Client: The target is the bacterial toxin CcdB, from Enterobacterales, and the binder is a 71-residue minibinder.

Target sequence: MTQFDVYCNHGRGREHYPYFMVLQHDLFDALSTRLVVPLAHRGGLVPVKGIHLCLSIEGKECLVLMDLMTSVDRQRLARTPVGSAQSLRTEIIAALDLLVTGI

Starting binder: SRSFSSEDAREAQEVYRLGRGEDGSKSEEAWDLGMQAVHEFMRAGEDEERRRRVVEEYERLIRAALARAAQ

Here is the predicted structure of the unmutated complex.
Amino acid sequence: MTQFDVYCNHGRGREHYPYFMVLQHDLFDALSTRLVVPLAHRGGLVPVKGIHLCLSIEGKECLVLMDLMTSVDRQRLARTPVGSAQSLRTEIIAALDLLVTGI
Amino acid sequence: SRSFSSEDAREAQEVYRLGRGEDGSKSEEAWDLGMQAVHEFMRAGEDEERRRRVVEEYERLIRAALARAAQ
């Protein structure tokens, strides 16, 4: 499990949030929980500028919903990732800055 | 495509945070409802009346779920 890897949501809410992205740095692999960010299919959703980021997963456009970051038990994540948001690292950090500082 | 500013989305984010139990309450049902509220808010798009209804209805549902969990 590597930072920014994207996994299927095998639990509740997968009909609206089919994926989770791991936000947690790999240094913390021993923890039983993972800090994650849910993804929703883009569809007709209207994103919040600067904190809902676009990413293609399994050939479909998704939104990375940075403001909904949460902690989940690692067992809720599939064993194998289906993609990665590594290409969005700069945008992810900028969204965290925006959420924390307001600028 | 269209987007919200963070200011426009503030009420939905407050509903989400209420579901997470920021007042020390914990309820899996309330948390799931908060996540659903954000999704429905995004689906409403520019329909202000629908957005208002989403916020009002999910706040009510979350508070009821939190009350049940506290018993």
């Amino acid at each position: 499990m590597t930072q920014f890897d994207v996994y299927c949501n095998h639990g509740r809410g997968r009909e609206h949030y089919p994926y989770f992205m791991v936000l947690q740095h790999d240094l913390f692999d021993a923890l039983s929980t993972r800090l994650v960010v849910p993804l929703a299919h883009r569809g007709g959703l209207v994103p919040v500028k600067g904190i809902h980021l676009c990413l293609s997963i399994e050939g479909k456009e998704c939104l990375v919903l940075m403001d909904l970051m949460t902690s989940v038990d690692r067992q809720r994540l599939a064993r194998t990732p289906v993609g990665s948001a590594q290409s969005l690292r700069t945008e992810i950090i900028a969204a965290l800055d925006l959420l924390v500082t307001g600028i | 495509s269209r987007s919200f500013s963070s200011e426009d989305a503030r009420e939905a984010q407050e509903v989400y945070r209420l579901g997470r139990g920021e007042d020390g309450s914990k309820s899996e049902e309330a948390w799931d409802l908060g996540m659903q509220a954000v999704h429905e808010f995004m689906r409403a798009g520019e329909d202000e009346e629908r957005r208002r209804r989403v916020v009002e209805e999910y706040e009510r549902l979350i508070r009821a779920a939190l009350a049940r969990a506290a018993q």

Where do they meet?

Consultant: Two binder helices lie against a surface that includes target Tyr17, Leu45 and Leu68, while the binder's N-terminal loop follows the target loop from Val46 to Lys49. All structures and outcomes here come from computer prediction, not from experiment. Each mutant is compared with the parent sequence, meaning the best design so far.

Client: What does Met35Trp do in the binder's second helix?

Consultant: Met35 nestles among target Tyr17, Pro38 and Leu68, and its backbone hydrogen-bonds to Tyr17. The predicted effect is negative. The mutant cannot be placed reliably, perhaps because a rigid indole does not fit where flexible methionine does.

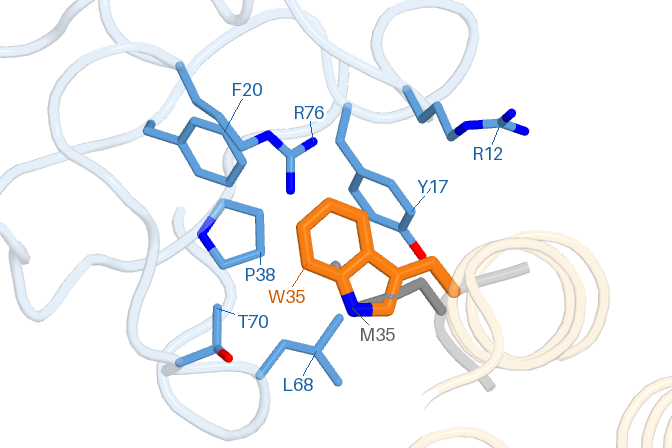
Met35Trp, with the old side chain gray, the new one orange, and target residues including Tyr17, Pro38 and Leu68 blue. Each close-up shows one of several predicted models, with close polar atoms joined by dashes; the text counts only contacts that most of the models share.

Client: And Ser3Ile, in the N-terminal loop?

Consultant: Ser3 rests against target Pro47 and Lys49. This mutant ranks lower. Its placement is uncertain, but a larger side chain may disturb the close approach of the two loops.

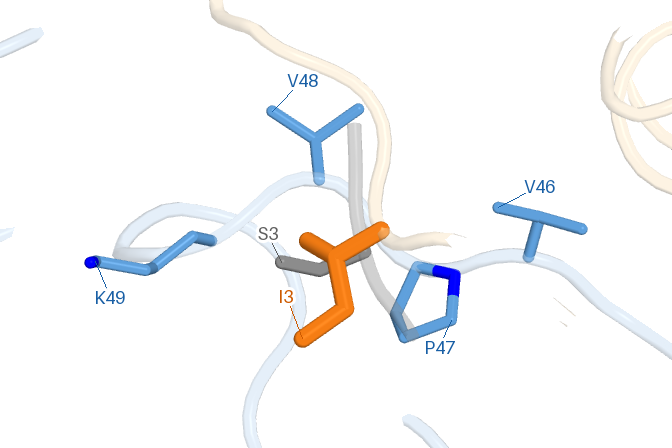
Ser3Ile beside target Pro47 and Lys49.

Client: What about Asp32Ser, in the second helix?

Consultant: Asp32 lies against target Arg12 and forms a salt bridge with it. The modelled interface deteriorates. No dependable structure emerges, though serine is plausibly too short to engage that arginine.

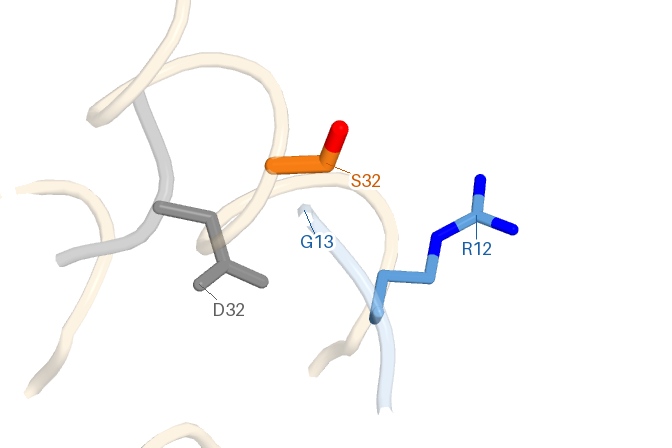
Asp32Ser near target Arg12 and Gly13.

Client: How does the neighbouring Trp31Ser fare?

Consultant: Trp31 covers target Thr70 and Arg76. The mutant is a poorer predicted binder. Its contacts are unresolved, but serine probably cannot replace the ring's broad packing surface.

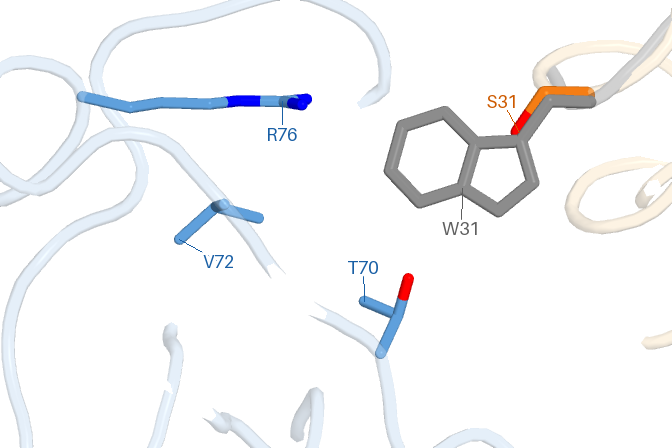
Trp31Ser laid onto the parent's pose, with target Thr70, Val72 and Arg76.

Client: What happens with Phe4Leu?

Consultant: In the binder's loop, Phe4 contacts target Val46 and Val48, with backbone-to-backbone hydrogen bonds to Pro47 and Lys49. The mutant ranks higher and becomes the parent sequence. Leucine keeps the same partners, so the contacts alone do not explain the gain. It may simply fit beside the valines more comfortably than a flat ring.

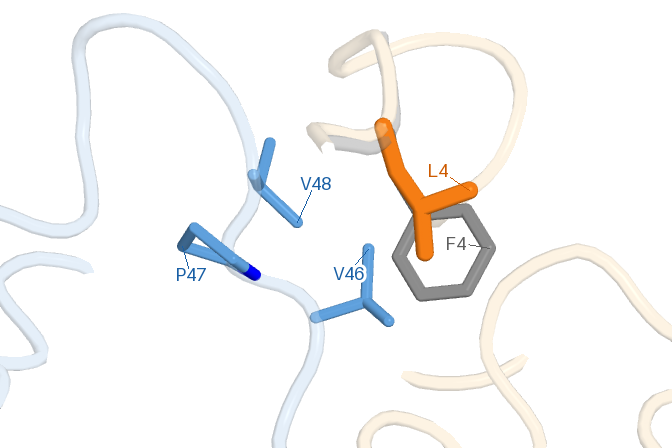
Phe4Leu beside target Val46, Pro47 and Val48.

Client: And Ser3Gln on that background?

Consultant: Ser3 now leans on target Lys49. The predicted effect is strongly negative, with no trustworthy placement. Since both polar glutamine and nonpolar isoleucine lose ground here, size may matter more than polarity.

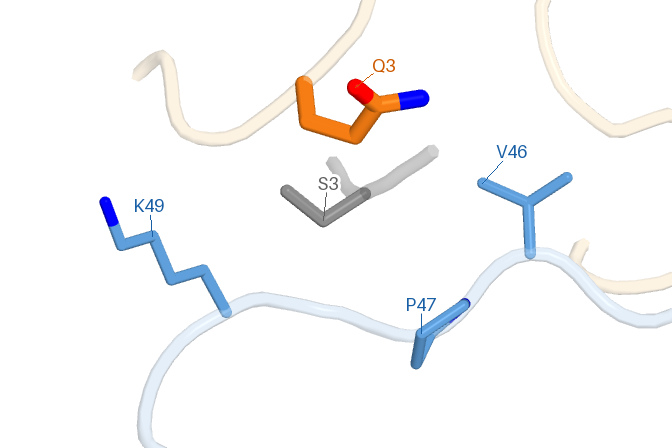
Ser3Gln laid onto the parent's pose, near target Pro47 and Lys49.

Client: What does Leu4Trp do?

Consultant: Leu4 sits against target Val46 and Val48 while its backbone pairs with that loop. The modelled interface deteriorates sharply. The geometry is uncertain, but the bulky indole could push the paired backbones apart.

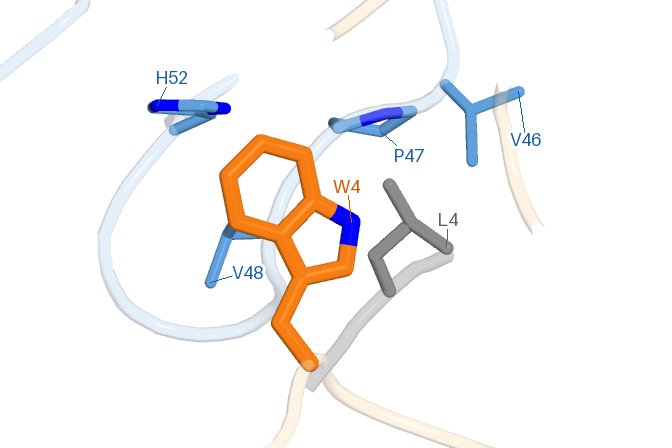
Leu4Trp with target Val46, Val48 and His52.

Client: How about Leu4Val, Glu28Gln and His39Phe together?

Consultant: Leu4 contacts the target valines. In the second helix, Glu28 touches target Arg12, while His39 meets His16, Tyr17 and Leu45, its backbone hydrogen-bonding to Tyr17. The mutant ranks far lower and has no reliable pose. Shorter reach, a lost charge or the loss of histidine's polar ring could each contribute, and none is isolated.

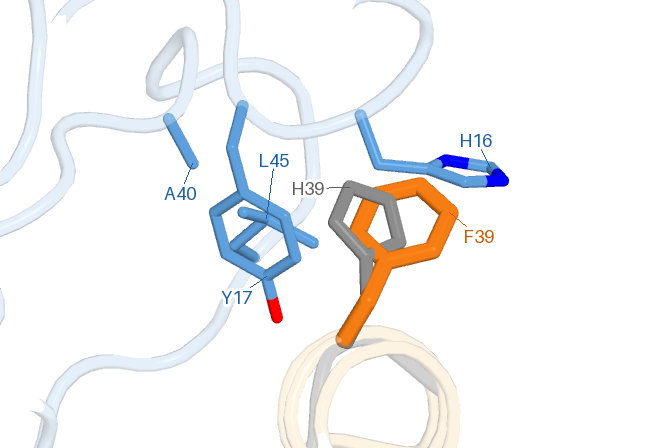
His39Phe laid onto the parent's pose, among target His16, Tyr17 and Leu45.

Client: And Ser5Val alone?

Consultant: Ser5, in the binder's loop, only grazes target Val48. This is a much poorer predicted binder, and its placement is unresolved. So slight a contact does not explain the drop, although valine's branching near the backbone might distort the loop.

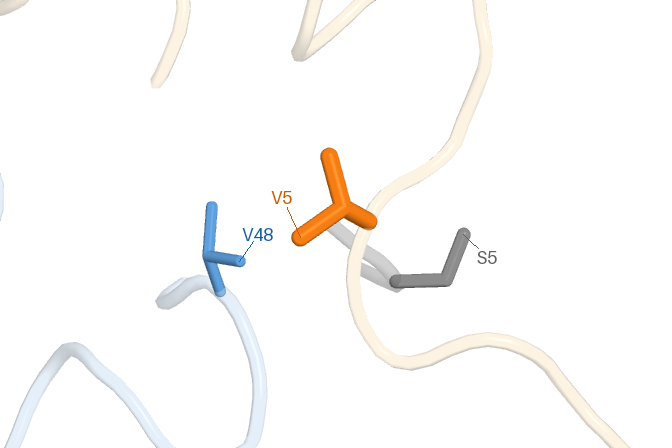
Ser5Val laid onto the parent's pose, beside target Val48.

Client: What comes of Leu4Glu with Arg20Lys and Gly45Ala?

Consultant: Leu4 lies against the target valines, Arg20 in the first helix brushes target Thr70, and Gly45 in a loop skims target Val46. The predicted effect is strongly negative. No convincing pose results. Placing a charge against nonpolar valines is a plausible cause, but this mutant cannot separate the substitutions.

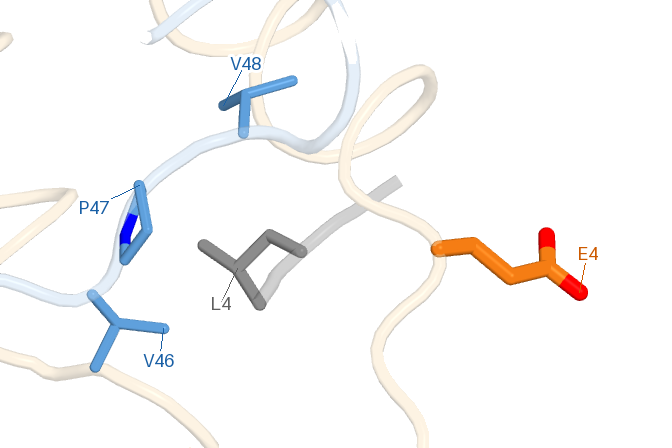
Leu4Glu laid onto the parent's pose, with target Val46, Pro47 and Val48.

Client: What about Ser6Pro, Tyr16Ile and His39Lys?

Consultant: In the first helix, Ser6 just reaches target Val48, and Tyr16 rests on target Leu68 and hydrogen-bonds to its backbone. His39 meets target His16, Tyr17 and Leu45. The modelled interface deteriorates greatly, leaving the new contacts unknown. Isoleucine lacks tyrosine's hydroxyl, lysine lacks histidine's ring, and proline restricts the backbone, so any of them might be responsible.

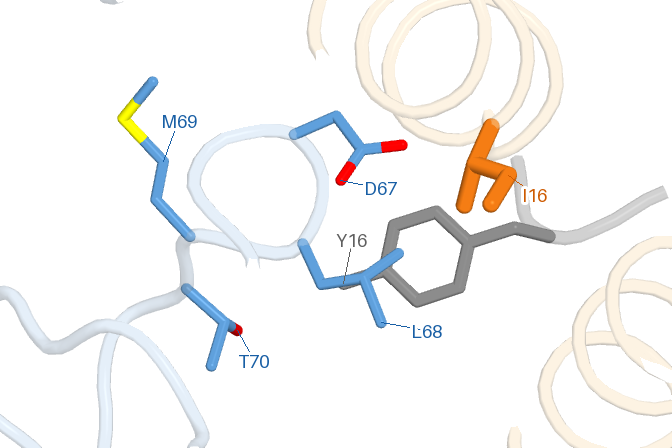
Tyr16Ile laid onto the parent's pose, near target Asp67 and Leu68.

Client: And Ser1Ala, Leu4Phe and Tyr16Ser?

Consultant: Ser1, at the binder's tip, lightly touches target Arg42, Leu4 meets the valines, and Tyr16 engages target Leu68. The mutant ranks far lower, without a dependable pose. Phenylalanine already trails leucine at position 4, and losing tyrosine's packing and hydrogen bond may add to the cost, but the shares are unknown.

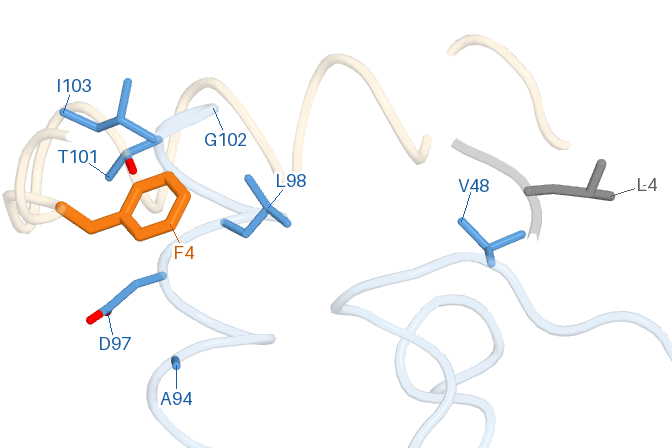
Leu4Phe laid onto the parent's pose, with target residues including Val48 and Leu98.

Client: What does Arg20Lys do by itself?

Consultant: Arg20 makes only glancing contact with target Thr70. The ranking is essentially unchanged, so the parent sequence stays. Lysine brushes target Met69 and Thr70, and binder His39 gains a hydrogen bond to target His16. Either long, positive side chain seems acceptable, which points to Leu4Glu or Gly45Ala in the earlier combination.

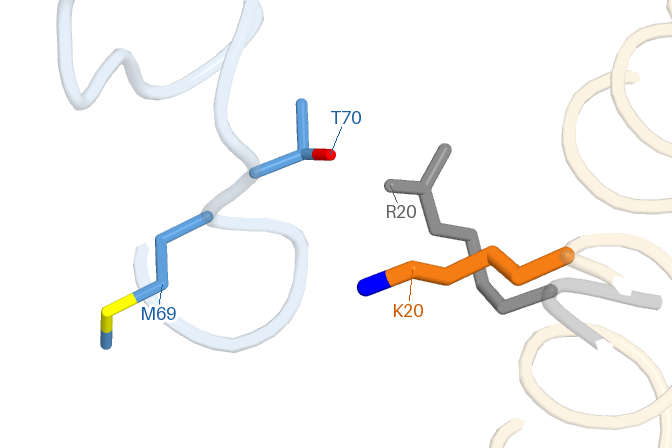
Arg20Lys beside target Met69 and Thr70.

Client: How does Ser6Leu fare?

Consultant: Ser6, early in the first helix, scarcely reaches target Val48. The modelled interface improves, and the substitution is carried forward. Leucine settles against target Val48, Ile51 and Leu98, probably burying a hydrophobic patch that serine leaves exposed.

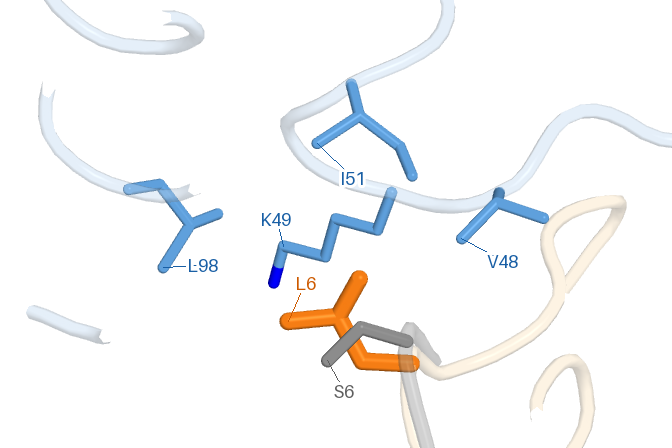
Ser6Leu with target Val48, Ile51 and Leu98.

Client: And Gly21Arg?

Consultant: Gly21 lies in the loop after the first helix and makes no lasting contact with the target. The predicted effect is negative. Arginine finds no stable partner either, so contacts offer no explanation. The turn may need glycine's backbone freedom.

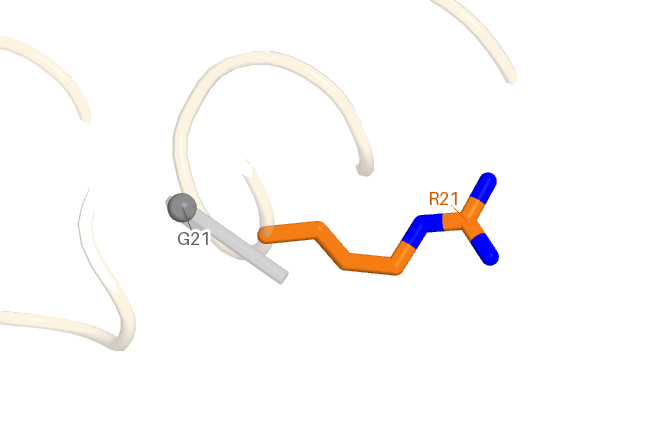
Gly21Arg, with no target residue close enough to be drawn.

Client: What about Ser25Ile, in the same loop?

Consultant: Ser25 also lacks a consistent target partner. The mutant is a better predicted binder and becomes the parent sequence. Ile25 merely grazes target Thr70, but binder Arg20 now hydrogen-bonds to the backbone of target Met69, binder Glu28 forms a salt bridge with target Arg76, and binder Trp31 reaches target Phe20. The benefit may therefore be indirect, through better seating of nearby residues.

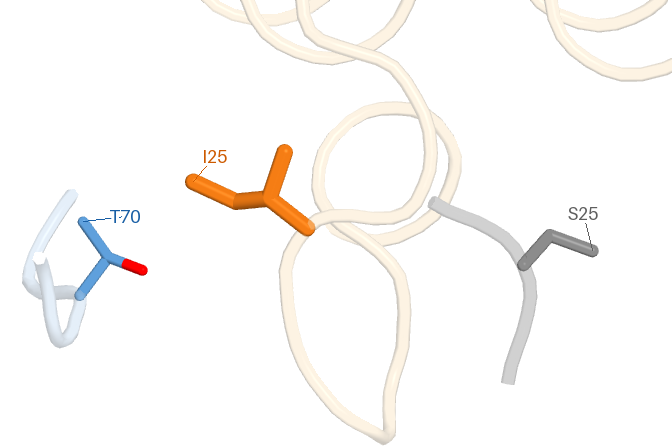
Ser25Ile near target Thr70, with the old binder laid onto the new pose.

Client: And Ser5Tyr, Asp32Gln and Val38Ile together?

Consultant: Ser5 skims target Val48, Asp32 touches target Arg12, now without the salt bridge, and Val38 in the second helix rests on target Leu68. The predicted effect is positive, and all three are kept. Tyr5 brushes target Val48 and Lys49, Gln32 lies along Arg12 and hydrogen-bonds to its backbone, and Ile38 stays on Leu68. No single substitution earns the credit, though reach may matter more than charge at position 32.

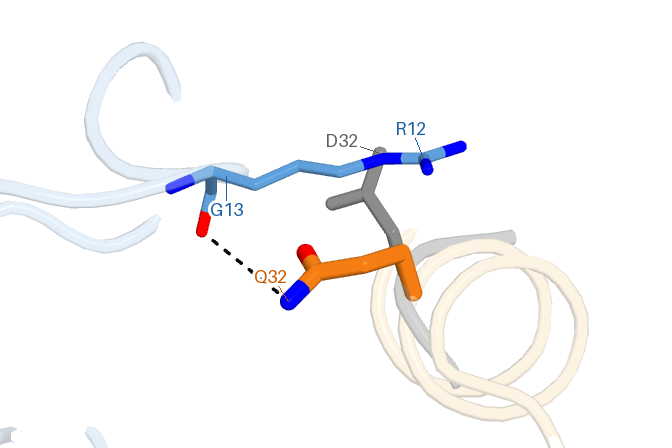
Asp32Gln beside target Arg12 and Gly13.

Client: Which design ranks highest overall?

Consultant: That mutant, which carries Phe4Leu, Ser5Tyr, Ser6Leu, Ser25Ile, Asp32Gln and Val38Ile. It ranks far above the start, and its interface is predicted with confidence.

Its sequence: SRSLYLEDAREAQEVYRLGRGEDGIKSEEAWQLGMQAIHEFMRAGEDEERRRRVVEEYERLIRAALARAAQ

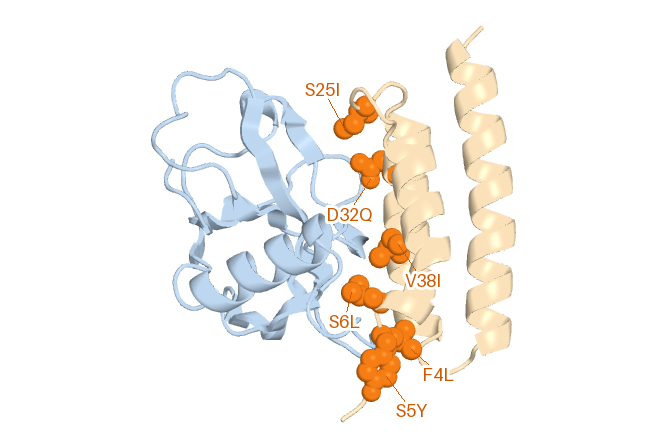
The final complex, with the target pale blue, the binder pale orange, and side chains that differ from the start as orange spheres.

Client: So what does this target want from a binder?

Consultant: The predictions favor leucines at binder positions 4 and 6, covering target Val46, Val48, Ile51 and Leu98, with the backbone of position 4 paired to the target loop. They also favor a broad aromatic at 31, a flexible methionine at 35, and a polar side chain at 32 long enough to engage target Arg12. Isoleucine at 25 seems to help indirectly.

Other modelled contacts complete the interface, though their individual worth is untested: binder Gln13 with target Asp67, Tyr16 and Ile38 with Leu68, Glu28 with Arg76, and His39 and Met42 around Leu45.

The predictions argue against larger residues at binder position 3, aromatics at 4, valine at 5, arginine in place of Gly21, serine at 31 or 32, and tryptophan at 35. A charge at 4 and replacements of Tyr16 or His39 also look unfavorable, but that evidence comes only from combined substitutions.